The target is ABC-three component system middle component 6, from Marinobacter.

Target sequence: MLLPSKSTRSSESIFCIASFVCNYIKDEEKTFDDVLEYLAEEYPKRVGVESLVLVFDFLYIIGKIEVSGDSFRIKL

Starting antibody Fv, numbered sequentially along each chain: VH: EVQLQQSGAELVKPGASVKLSCKASGYTSTDYIFYWVKQRPGQGPEWIGEIDLEDGETKFNEKFKSKATLTVDKSSSTAYIQLSSLTSEDSAVYYCSSNPDEDSYSSIFYYWGQGTTLTVSS VL: DVVMTQTPKFLLVSAGDRVTITCKASQSVLMRLAWYQQKPGQSPKLLIYYARIRFTGVPDRFTGSGYGTDFTFTISAVQAEDLAVYFCQQSSGGTVTFGGGTKLEIK

Computed backbone of the complex, before any changes:
């Protein structure tokens, strides 16, 4: 997985957010907007669209999630 | 508001070279990228390449690497494309586009110039 | 290297109809897909980026979805002003390629 070229702190944030996202979607698939809204309410730092895009890309590349229509779920 | 103003239409002979310009205004910094796109009538666009205003670094579609040269003038926020050894296949509308460098993870064409029509006629 | 296959090439519809346009990538582009509108005689305008995020000022009737290789662009209720060519664009893998376009005509 290619790390963002602008900041190494961005990659650390992505890993932390990814863990949080996986816990949120482990029992029920969620849309991108569902996850973004959840993070806005529950994550201690602001998570923008760009960061969440990188999180989903990371999770998809490592085989942790899959797409079901407009939703994302954990790949077992 | 970001605006991109391109130079006027060009009519040139085969074998010649031409230099087109794209001036940006409305950005609050010099940290953004210019993109160049070729579009022939009735066809979809083709990406030519990109150039970073801040450091002048370029990336090209391999198809255009020997055809196009990209440069910038940071002081005037202007990008240039020089097209060499022109043929009728180079007749097209040429667009410039730009986005802020903070979105450099993806080449997204947020702002577009009005286009410059290049006609190569013999 | 990434080929974007866009379908259909042409649509003739009535105002109020639902329009669906698809783009299929020859390999995964993840979420790195954008949709543009080009009205006759005008420059392209960005509508959707990251497959589903509407650009500033874009009406709600324009939506996008997809991930990986299969992407969909929808106009929920077409208006006369939507007459244009629509095309997708991928930017994964350090290159940029566009779909061939879909010409949308009303009536």
């Amino acid at each position: 997985m290619l790390l963002p070229s602008k900041s190494t702190r961005s990659s650390e944030s992505i890993f932390c957010i990814a863990s949080f996202v996986c816990n949120y979607i482990k029992d029920e698939e969620k849309t991108f907007d569902d996850v973004l809204e959840y993070l806005a309410e529950e994550y201690p730092k602001r998570v923008g669209v760009e960061s969440l895009v990188l999180v989903f890309d990371f999770l998809y590349i490592i085989g942790k999630i899959e797409v079901s229509g407009d939703s994302f779920r954990i790949k077992l | 508001e970001v605006q991109l103003q391109q130079s006027g239409a060009e009519l040139v002979k085969p074998g010649a070279s031409v230099k087109l310009s794209c001036k940006a205004s409305g950005y609050t910094s010099t940290d953004y990228i210019f993109y160049w796109v070729k579009q022939r009538p009735g066809q979809g666009p083709e990406w030519i390449g990109e150039i970073d205003l801040e450091d002048g670094e370029t990336k090209f579609n391999e198809k255009f690497k020997s055809k196009a040269t990209l440069t910038v003038d940071k002081s005037s926020s202007t990008a240039y494309i020089q097209l060499s050894s022109l043929t009728s296949e180079d007749s097209a509308v040429y667009y410039c586009s730009s986005n802020p460098d903070e979105d450099s993870y993806s080449s997204i064409f947020y702002y577009w110039g009005q286009g410059t029509t290049l006609t190569v006629s013999s | 290297d990434v080929v974007m296959t866009q379908t259909p090439k042409f649509l003739l519809v009535s105002a109020g109809d639902r329009v669906t346009i698809t783009c299929k990538a020859s390999q995964s582009v993840l979420m790195r897909l954008a949709w543009y509108q080009q009205k006759p005689g005008q420059s392209p305008k960005l509508l959707i980026y990251y497959a589903r995020i509407r650009f500033t000022g874009v009406p709600d009737r324009f939506t996008g979805s997809g991930y990986g290789t299969d992407f969909t662009f929808t106009i929920s209720a077409v208006q006369a002003e939507d007459l244009a060519v629509y095309f997708c664009q991928q930017s994964s893998g350090g290159t940029v390629t566009f779909g061939g376009g879909t010409k949308l005509e009303i009536k």

All structures and binding effects described here are model predictions, and none has been measured.

## Round 1: VL L30P and I53V

In the starting design, our first template, VL Leu30 rests against the target's Asp57, Tyr60 and Ile61, and VL Ile53 against its Phe32 and Val49. With L30P and I53V, would the complex be more or less stable?

Prediction: Less stable. The model cannot place the variant reliably. Both mutations trim nonpolar side chains, and proline also constrains the backbone, but their effects cannot be separated.

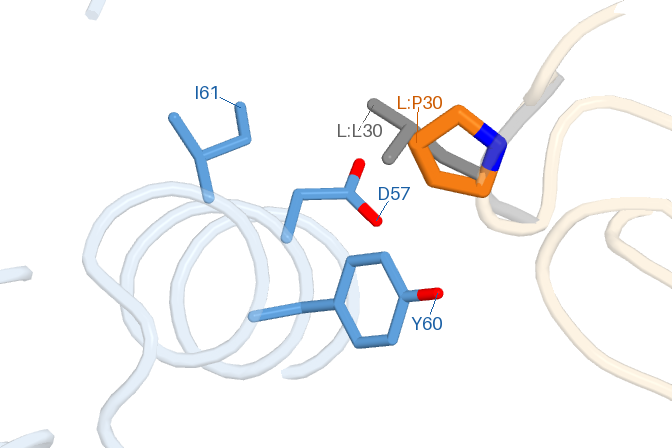
VL L30P, laid onto the template's pose beside target Asp57, Tyr60 and Ile61, with old side chains gray, new ones orange and target residues blue. Each close-up shows one of several predicted models, with close polar atoms joined by dashes; the text goes by what most predictions agree on, which may be fewer bonds.

## Round 2: VL I53F

VL Ile53, in CDR-L2, covers the target's Phe32 and Val49. Is I53F likely to make the binder stickier?

Prediction: No, likely less sticky. The binding position becomes uncertain. Phenylalanine is also hydrophobic, so its large, flat ring may simply fit this patch poorly.

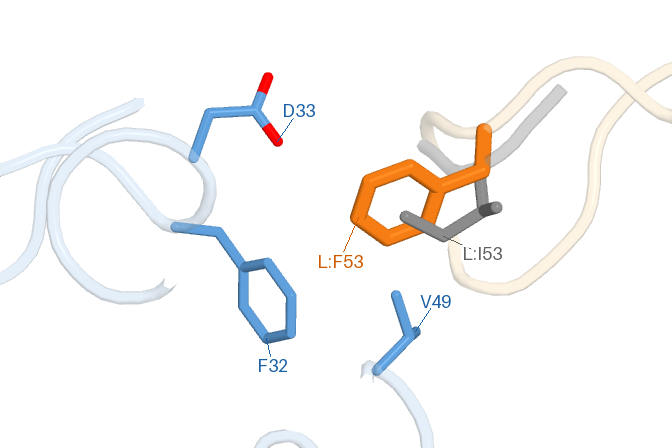
VL I53F with target Phe32, Asp33 and Val49.

## Round 3: VL R52L and I53V

VL Arg52 and VL Ile53 both touch the target's Phe32, and the isoleucine also reaches Val49. Say we introduce R52L and I53V. Gain, loss, or no real change in binding?

Prediction: Loss. No dependable pose emerges. Shortening both neighbors could leave target Phe32 less covered, though either mutation might be responsible.

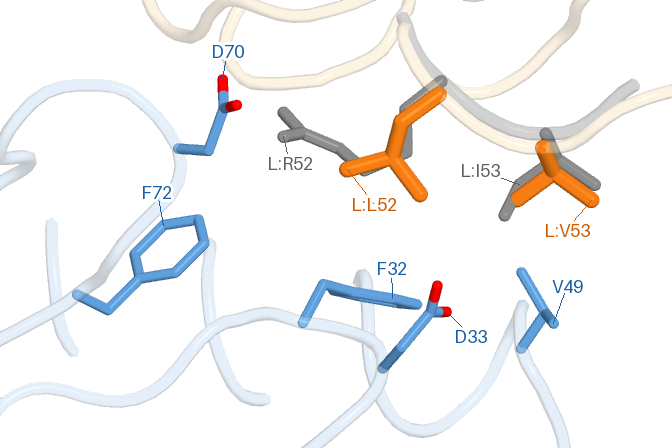
VL R52L and I53V with target Phe32, Val49, Asp70 and Phe72.

## Round 4: VL I53T

VL Ile53 makes nonpolar contact with the target's Phe32 and Val49. After I53T, does binding go down?

Prediction: Yes, it goes down sharply. The model finds no convincing arrangement. Threonine is branched like isoleucine but smaller, and its hydroxyl probably lacks a partner on this greasy surface.

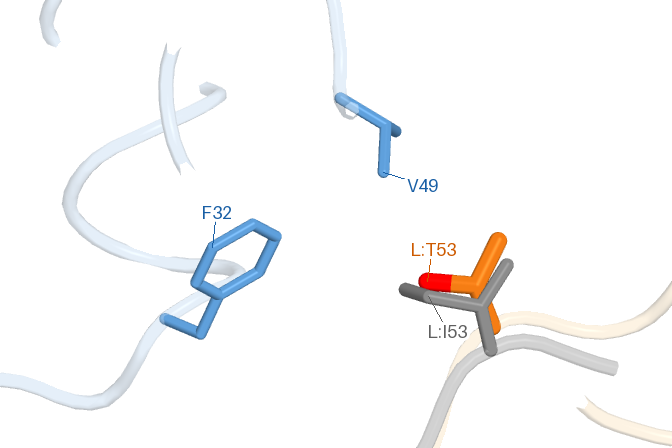
VL I53T with target Phe32 and Val49.

## Round 5: VL R32H and Y50I

VL Arg32 forms a salt bridge with the target's Asp57. VL Tyr50 lies against target Val49, Glu50 and Val53 and hydrogen-bonds to Glu50. Is the effect of R32H and Y50I on affinity positive, negative, or null?

Prediction: Negative. The pose is too uncertain to read contacts from. Isoleucine cannot supply tyrosine's hydrogen bond, which may matter, but this round isolates neither mutation.

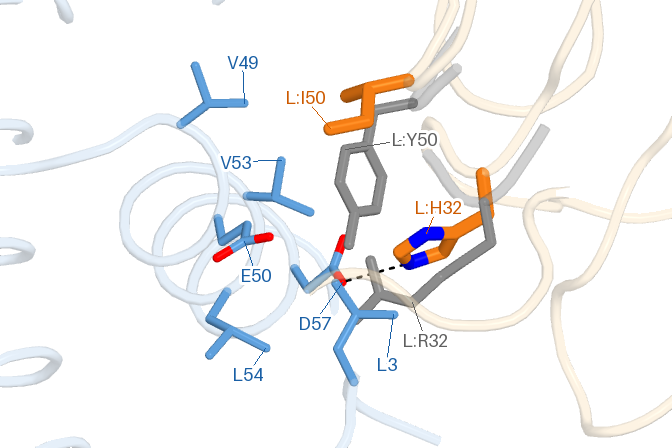
VL R32H and Y50I with target Val49, Glu50, Val53 and Asp57.

## Round 6: VH D101S and VL Y50M

VH Asp101, in CDR-H3, forms a salt bridge with the target's Lys6, while VL Tyr50 contacts target Val49, Glu50 and Val53. True or false: with D101S and Y50M, the binder no longer binds as well as the template.

Prediction: True, it binds much less well. The variant has no trustworthy pose. It gives up both a charge and the hydroxyl that bonds to target Glu50. Losing VL Tyr50 is common to this round and the last, which is suggestive without being proof.

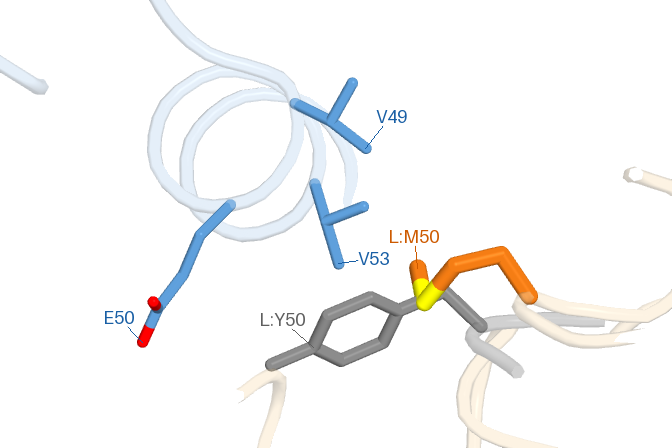
VL Y50M with target Val49, Glu50 and Val53.

## Round 7: VL L30G

VL Leu30, in CDR-L1, sits against the target's helical residues Asp57, Tyr60 and Ile61. With L30G, would the complex be more or less stable?

Prediction: Less stable. The model cannot settle on a placement. Glycine has no side chain to cover this patch and may also loosen the loop.

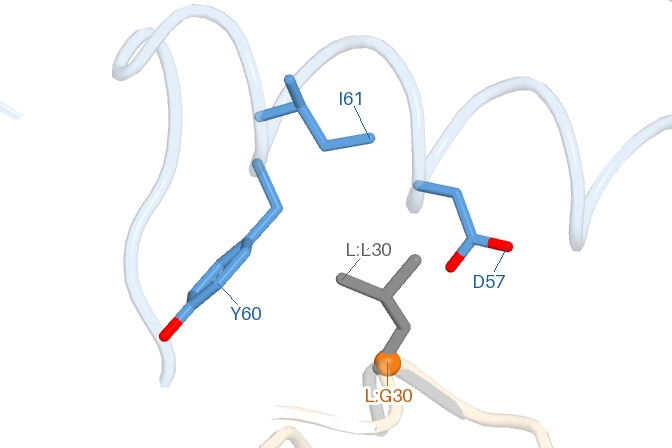
VL L30G, laid onto the template's pose beside target Asp57, Tyr60 and Ile61.

## Round 8: VH D101P

VH Asp101 pairs with the target's Lys6. Is D101P likely to make the binder stickier?

Prediction: No, likely less sticky. The proline makes no lasting target contact. VH Asp55 takes over the salt bridge to Lys6, and VL Met31 gains contact with target Phe72. These apparently do not compensate, perhaps because proline restricts the shape of CDR-H3.

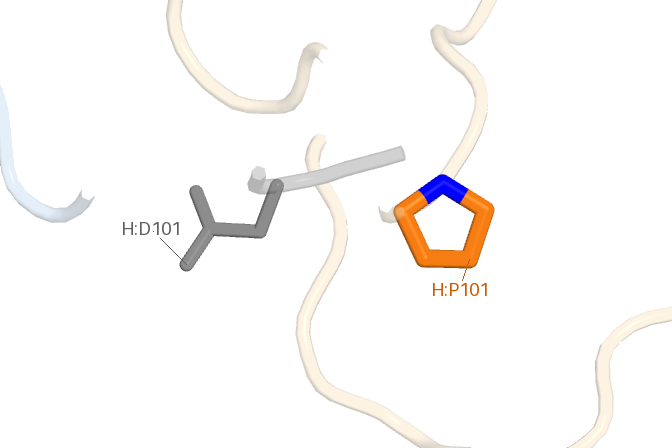
VH D101P, with the template laid onto the new pose and no target residue near enough to draw.

## Round 9: VH L53I and Y105N

VH Leu53, in CDR-H2, has no consistent target contact. VH Tyr105, in CDR-H3, leans on the target's Glu50 and Leu54. Say we introduce L53I and Y105N. Gain, loss, or no real change in binding?

Prediction: Gain, and this variant becomes the template. VH Asn105 keeps the Leu54 contact and forms hydrogen bonds with Glu50 that involve the backbones of both residues. A compact amide, able to donate and accept hydrogen bonds, plausibly suits this acidic site. VH Ile53 still makes no regular contact, so the asparagine is the likelier cause, although neither mutation is tested alone.

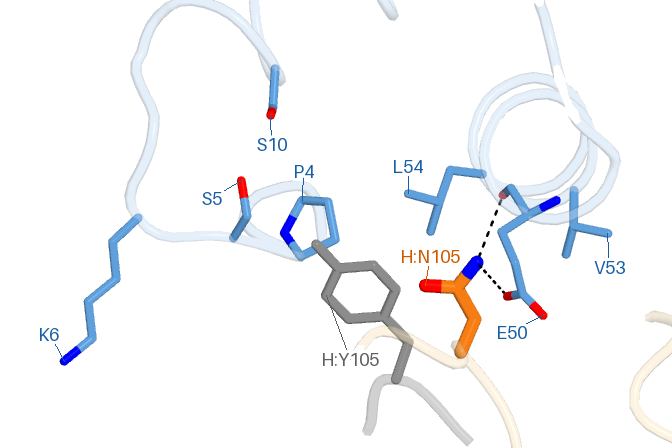
VH Y105N with target Glu50, Val53 and Leu54.

## Round 10: VH S104G and VL L30F

In the new template, VH Ser104 just grazes the target's Glu50, and VL Leu30 touches its Asp57 and Tyr60. After S104G and L30F, does binding go down?

Prediction: Yes, it goes down. VL Phe30 reaches target Ile61 as well, but VH Gly104 has no stable contact, and VH Asn105 loses its hydrogen bonds to Glu50. Glycine may loosen that loop, or the larger ring may nudge the binder out of position.

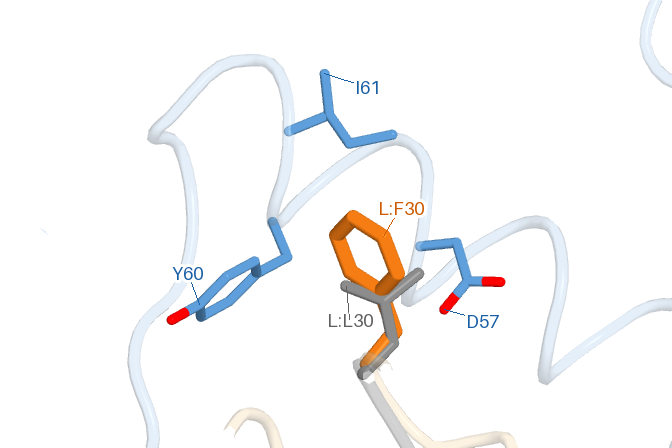
VL L30F with target Asp57, Tyr60 and Ile61.

## Round 11: VL R52L

VL Arg52 now lies against the target's Phe32 and Phe72 and forms a salt bridge with Asp70, in a target loop. Is the effect of R52L on affinity positive, negative, or null?

Prediction: Strongly negative. No reliable complex is found. Arginine can lie along aromatic rings while offering a charge at its tip, and leucine probably lacks both the reach and the charge this site favors.

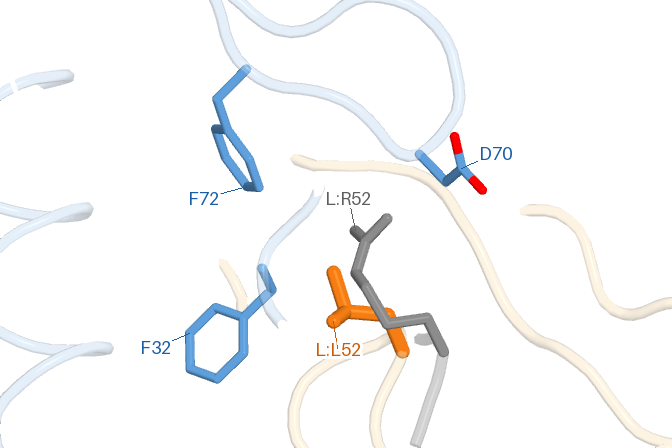
VL R52L with target Phe32, Asp70 and Phe72.

## Round 12: VL L30E

VL Leu30 contacts the target's Asp57 and Tyr60. True or false: with L30E, the binder no longer binds as well as the template.

Prediction: True, it binds far less well. The model is unsure where the variant sits. Glutamate would put a negative charge beside Asp57 and against a largely nonpolar patch, and both are likely to be costly.

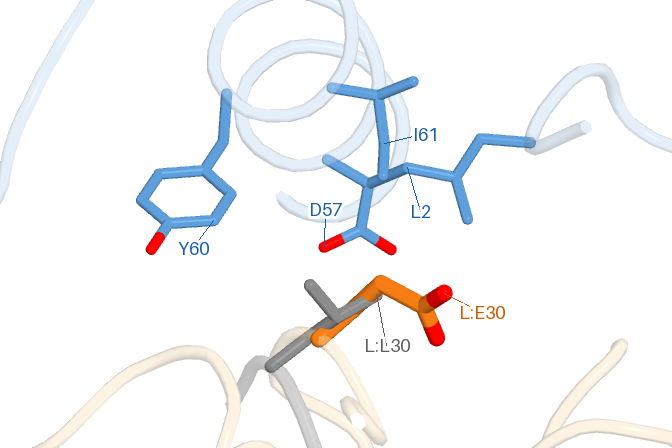
VL L30E with target Asp57, Tyr60 and Ile61.

## Round 13: VL R32H

VL Arg32, in CDR-L1, makes a salt bridge to the target's Asp57. With R32H alone, would the complex be more or less stable?

Prediction: More stable, and the mutation joins the template. VL His32 hydrogen-bonds to Asp57, and the framework residue VL Tyr67 gains contact with target Phe56. The shorter side chain may let the light chain seat more snugly while still giving Asp57 a partner. This points toward Y50I as the problem in round 5, though the template was different then.

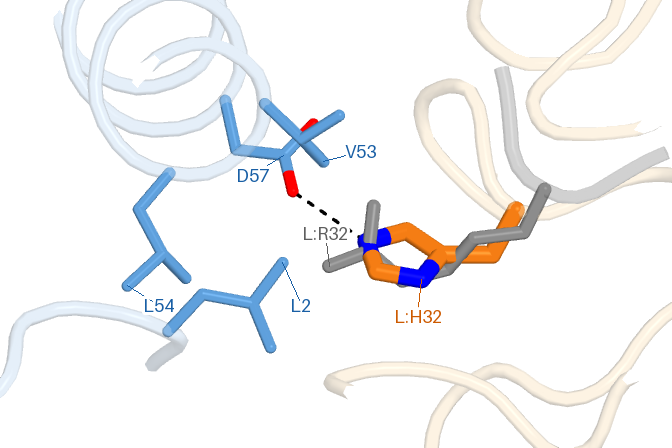
VL R32H with target Val53, Leu54 and Asp57.

## Round 14: VL I53L

VL Ile53 still rests on the target's Phe32 and Val49. Is I53L likely to make the binder stickier?

Prediction: Yes, likely stickier, and the mutation is carried forward. VL Leu53 touches the same residues, so the contacts do not explain the gain. Leucine keeps isoleucine's size and nonpolar character, unlike threonine, and avoids phenylalanine's bulk. Its different branching may just fit better.

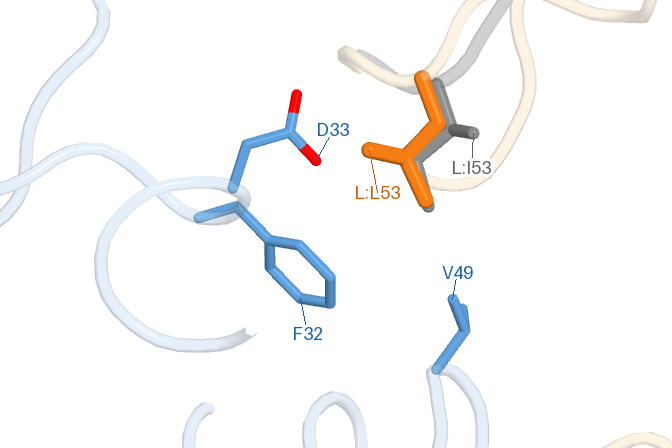
VL I53L with target Phe32, Asp33 and Val49.

## Round 15: VL L30F and H32R

VL Leu30 touches the target's Asp57, Tyr60 and Ile61, and VL His32 hydrogen-bonds to Asp57. Say we introduce L30F and H32R. Gain, loss, or no real change in binding?

Prediction: A large loss. VL Arg32 restores the salt bridge, but the pose shifts and VL Phe30 touches only Tyr60 and Ile61. VL Met31 gains target Phe56, while VL Arg52 loses Phe72 and VH Asn105 loses part of its hydrogen bonding to Glu50. Together, the larger side chains may push the binder out of register. Both variants carrying L30F disturb VH Asn105, though each has another mutation too.

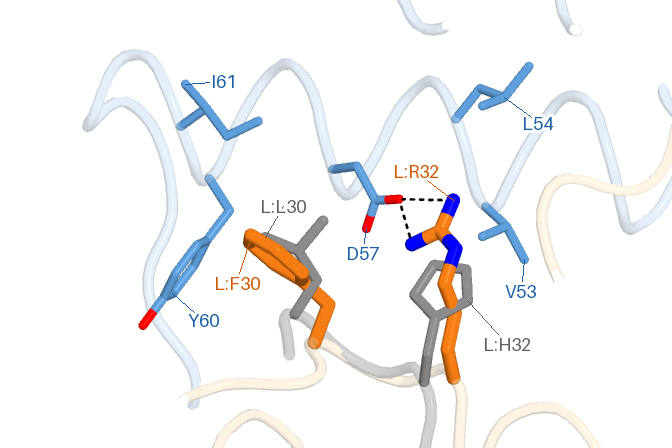
VL L30F and H32R with target Asp57, Tyr60 and Ile61.

## Round 16: VH N105K

VH Asn105 hydrogen-bonds extensively with the target's Glu50 and touches Leu54. After N105K, does binding go down?

Prediction: Yes, it goes down steeply. VH Lys105 keeps its backbone hydrogen bond and the Leu54 contact, but the other bonds to Glu50 disappear and no salt bridge replaces them. The site seems to favor a short, well-placed amide over a long, flexible chain, even one of complementary charge.

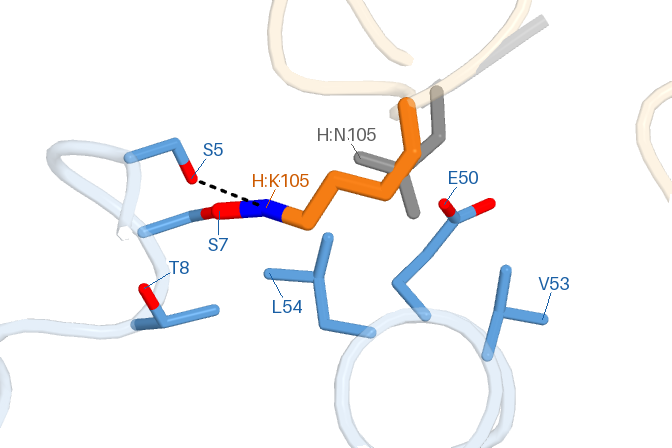
VH N105K with target Glu50, Val53 and Leu54.

## Round 17: VL L30A

VL Leu30 spans the target's Asp57, Tyr60 and Ile61. Is the effect of L30A on affinity positive, negative, or null?

Prediction: Strongly negative. VL Ala30 only brushes Asp57, and VL Tyr67 loses its hydrogen bonds to the backbone of target Phe56 and Asp57. New contacts, VH Asp103 with target Ser7 and a salt bridge from VL Arg52 to target Asp70, do not make up the difference. Leucine probably both fills the patch and helps hold the nearby tyrosine in position.

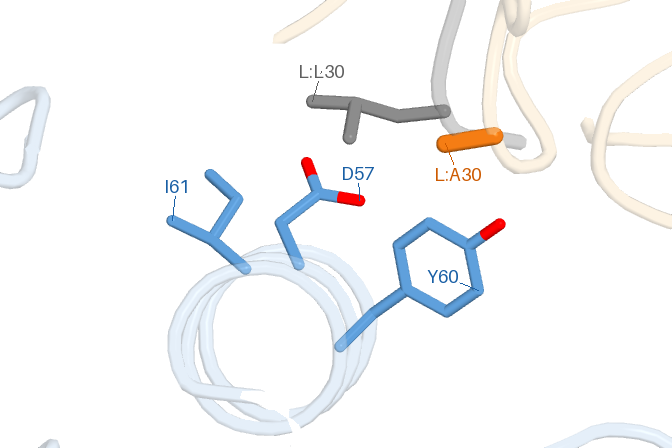
VL L30A with target Asp57, Tyr60 and Ile61.

## The best design and what the target favors

The best design is the template from round 14, carrying VH L53I and Y105N with VL R32H and I53L. It is predicted to bind far better than the starting design, and its interface is modelled with confidence.

Final sequence: VH: EVQLQQSGAELVKPGASVKLSCKASGYTSTDYIFYWVKQRPGQGPEWIGEIDIEDGETKFNEKFKSKATLTVDKSSSTAYIQLSSLTSEDSAVYYCSSNPDEDSNSSIFYYWGQGTTLTVSS VL: DVVMTQTPKFLLVSAGDRVTITCKASQSVLMHLAWYQQKPGQSPKLLIYYARLRFTGVPDRFTGSGYGTDFTFTISAVQAEDLAVYFCQQSSGGTVTFGGGTKLEIK

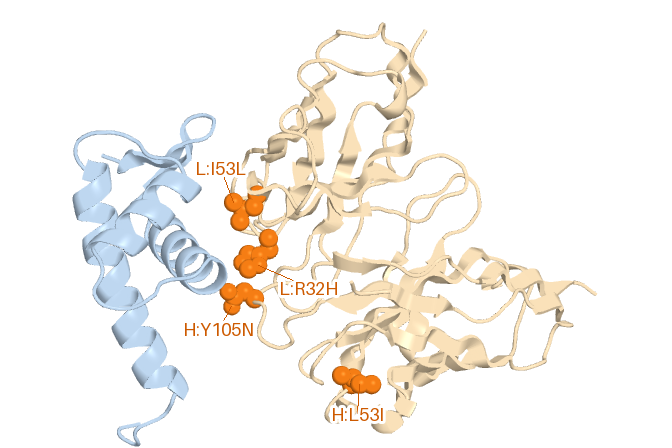
The whole final complex, with the target pale blue, the binder pale orange and the side chains that differ from the start as orange spheres.

The predictions favor medium-sized nonpolar side chains on the target's hydrophobic patches: VL Leu30 against Tyr60 and Ile61, and VL Leu53 against Phe32 and Val49. They also favor keeping the long VL Arg52 across target Phe32 and Phe72.

At the target's acidic residues, compact hydrogen-bonding groups do best in the models. VL His32 serves Asp57, while VH Asn105, VH Ser104 and VL Tyr50 serve Glu50. VL Tyr67 ties into target Phe56 and Asp57 and touches Tyr60, Val67 and Phe72, and VL Met31 meets target Phe32 and Val53, although neither is tested by mutation. VH Asp101 ends up near the like charge of target Glu50, yet neither variant that replaces it in the starting design is predicted to do better.

The predictions argue against small or acidic residues at VL 30, threonine or phenylalanine at VL 53, leucine at VL 52 and lysine at VH 105. Less firmly, since the evidence comes from paired mutations, they disfavor phenylalanine at VL 30 and replacing VL Tyr50. Around the target's Glu50 and Asp57, they favor close fit and well-placed hydrogen bonds over added positive charge.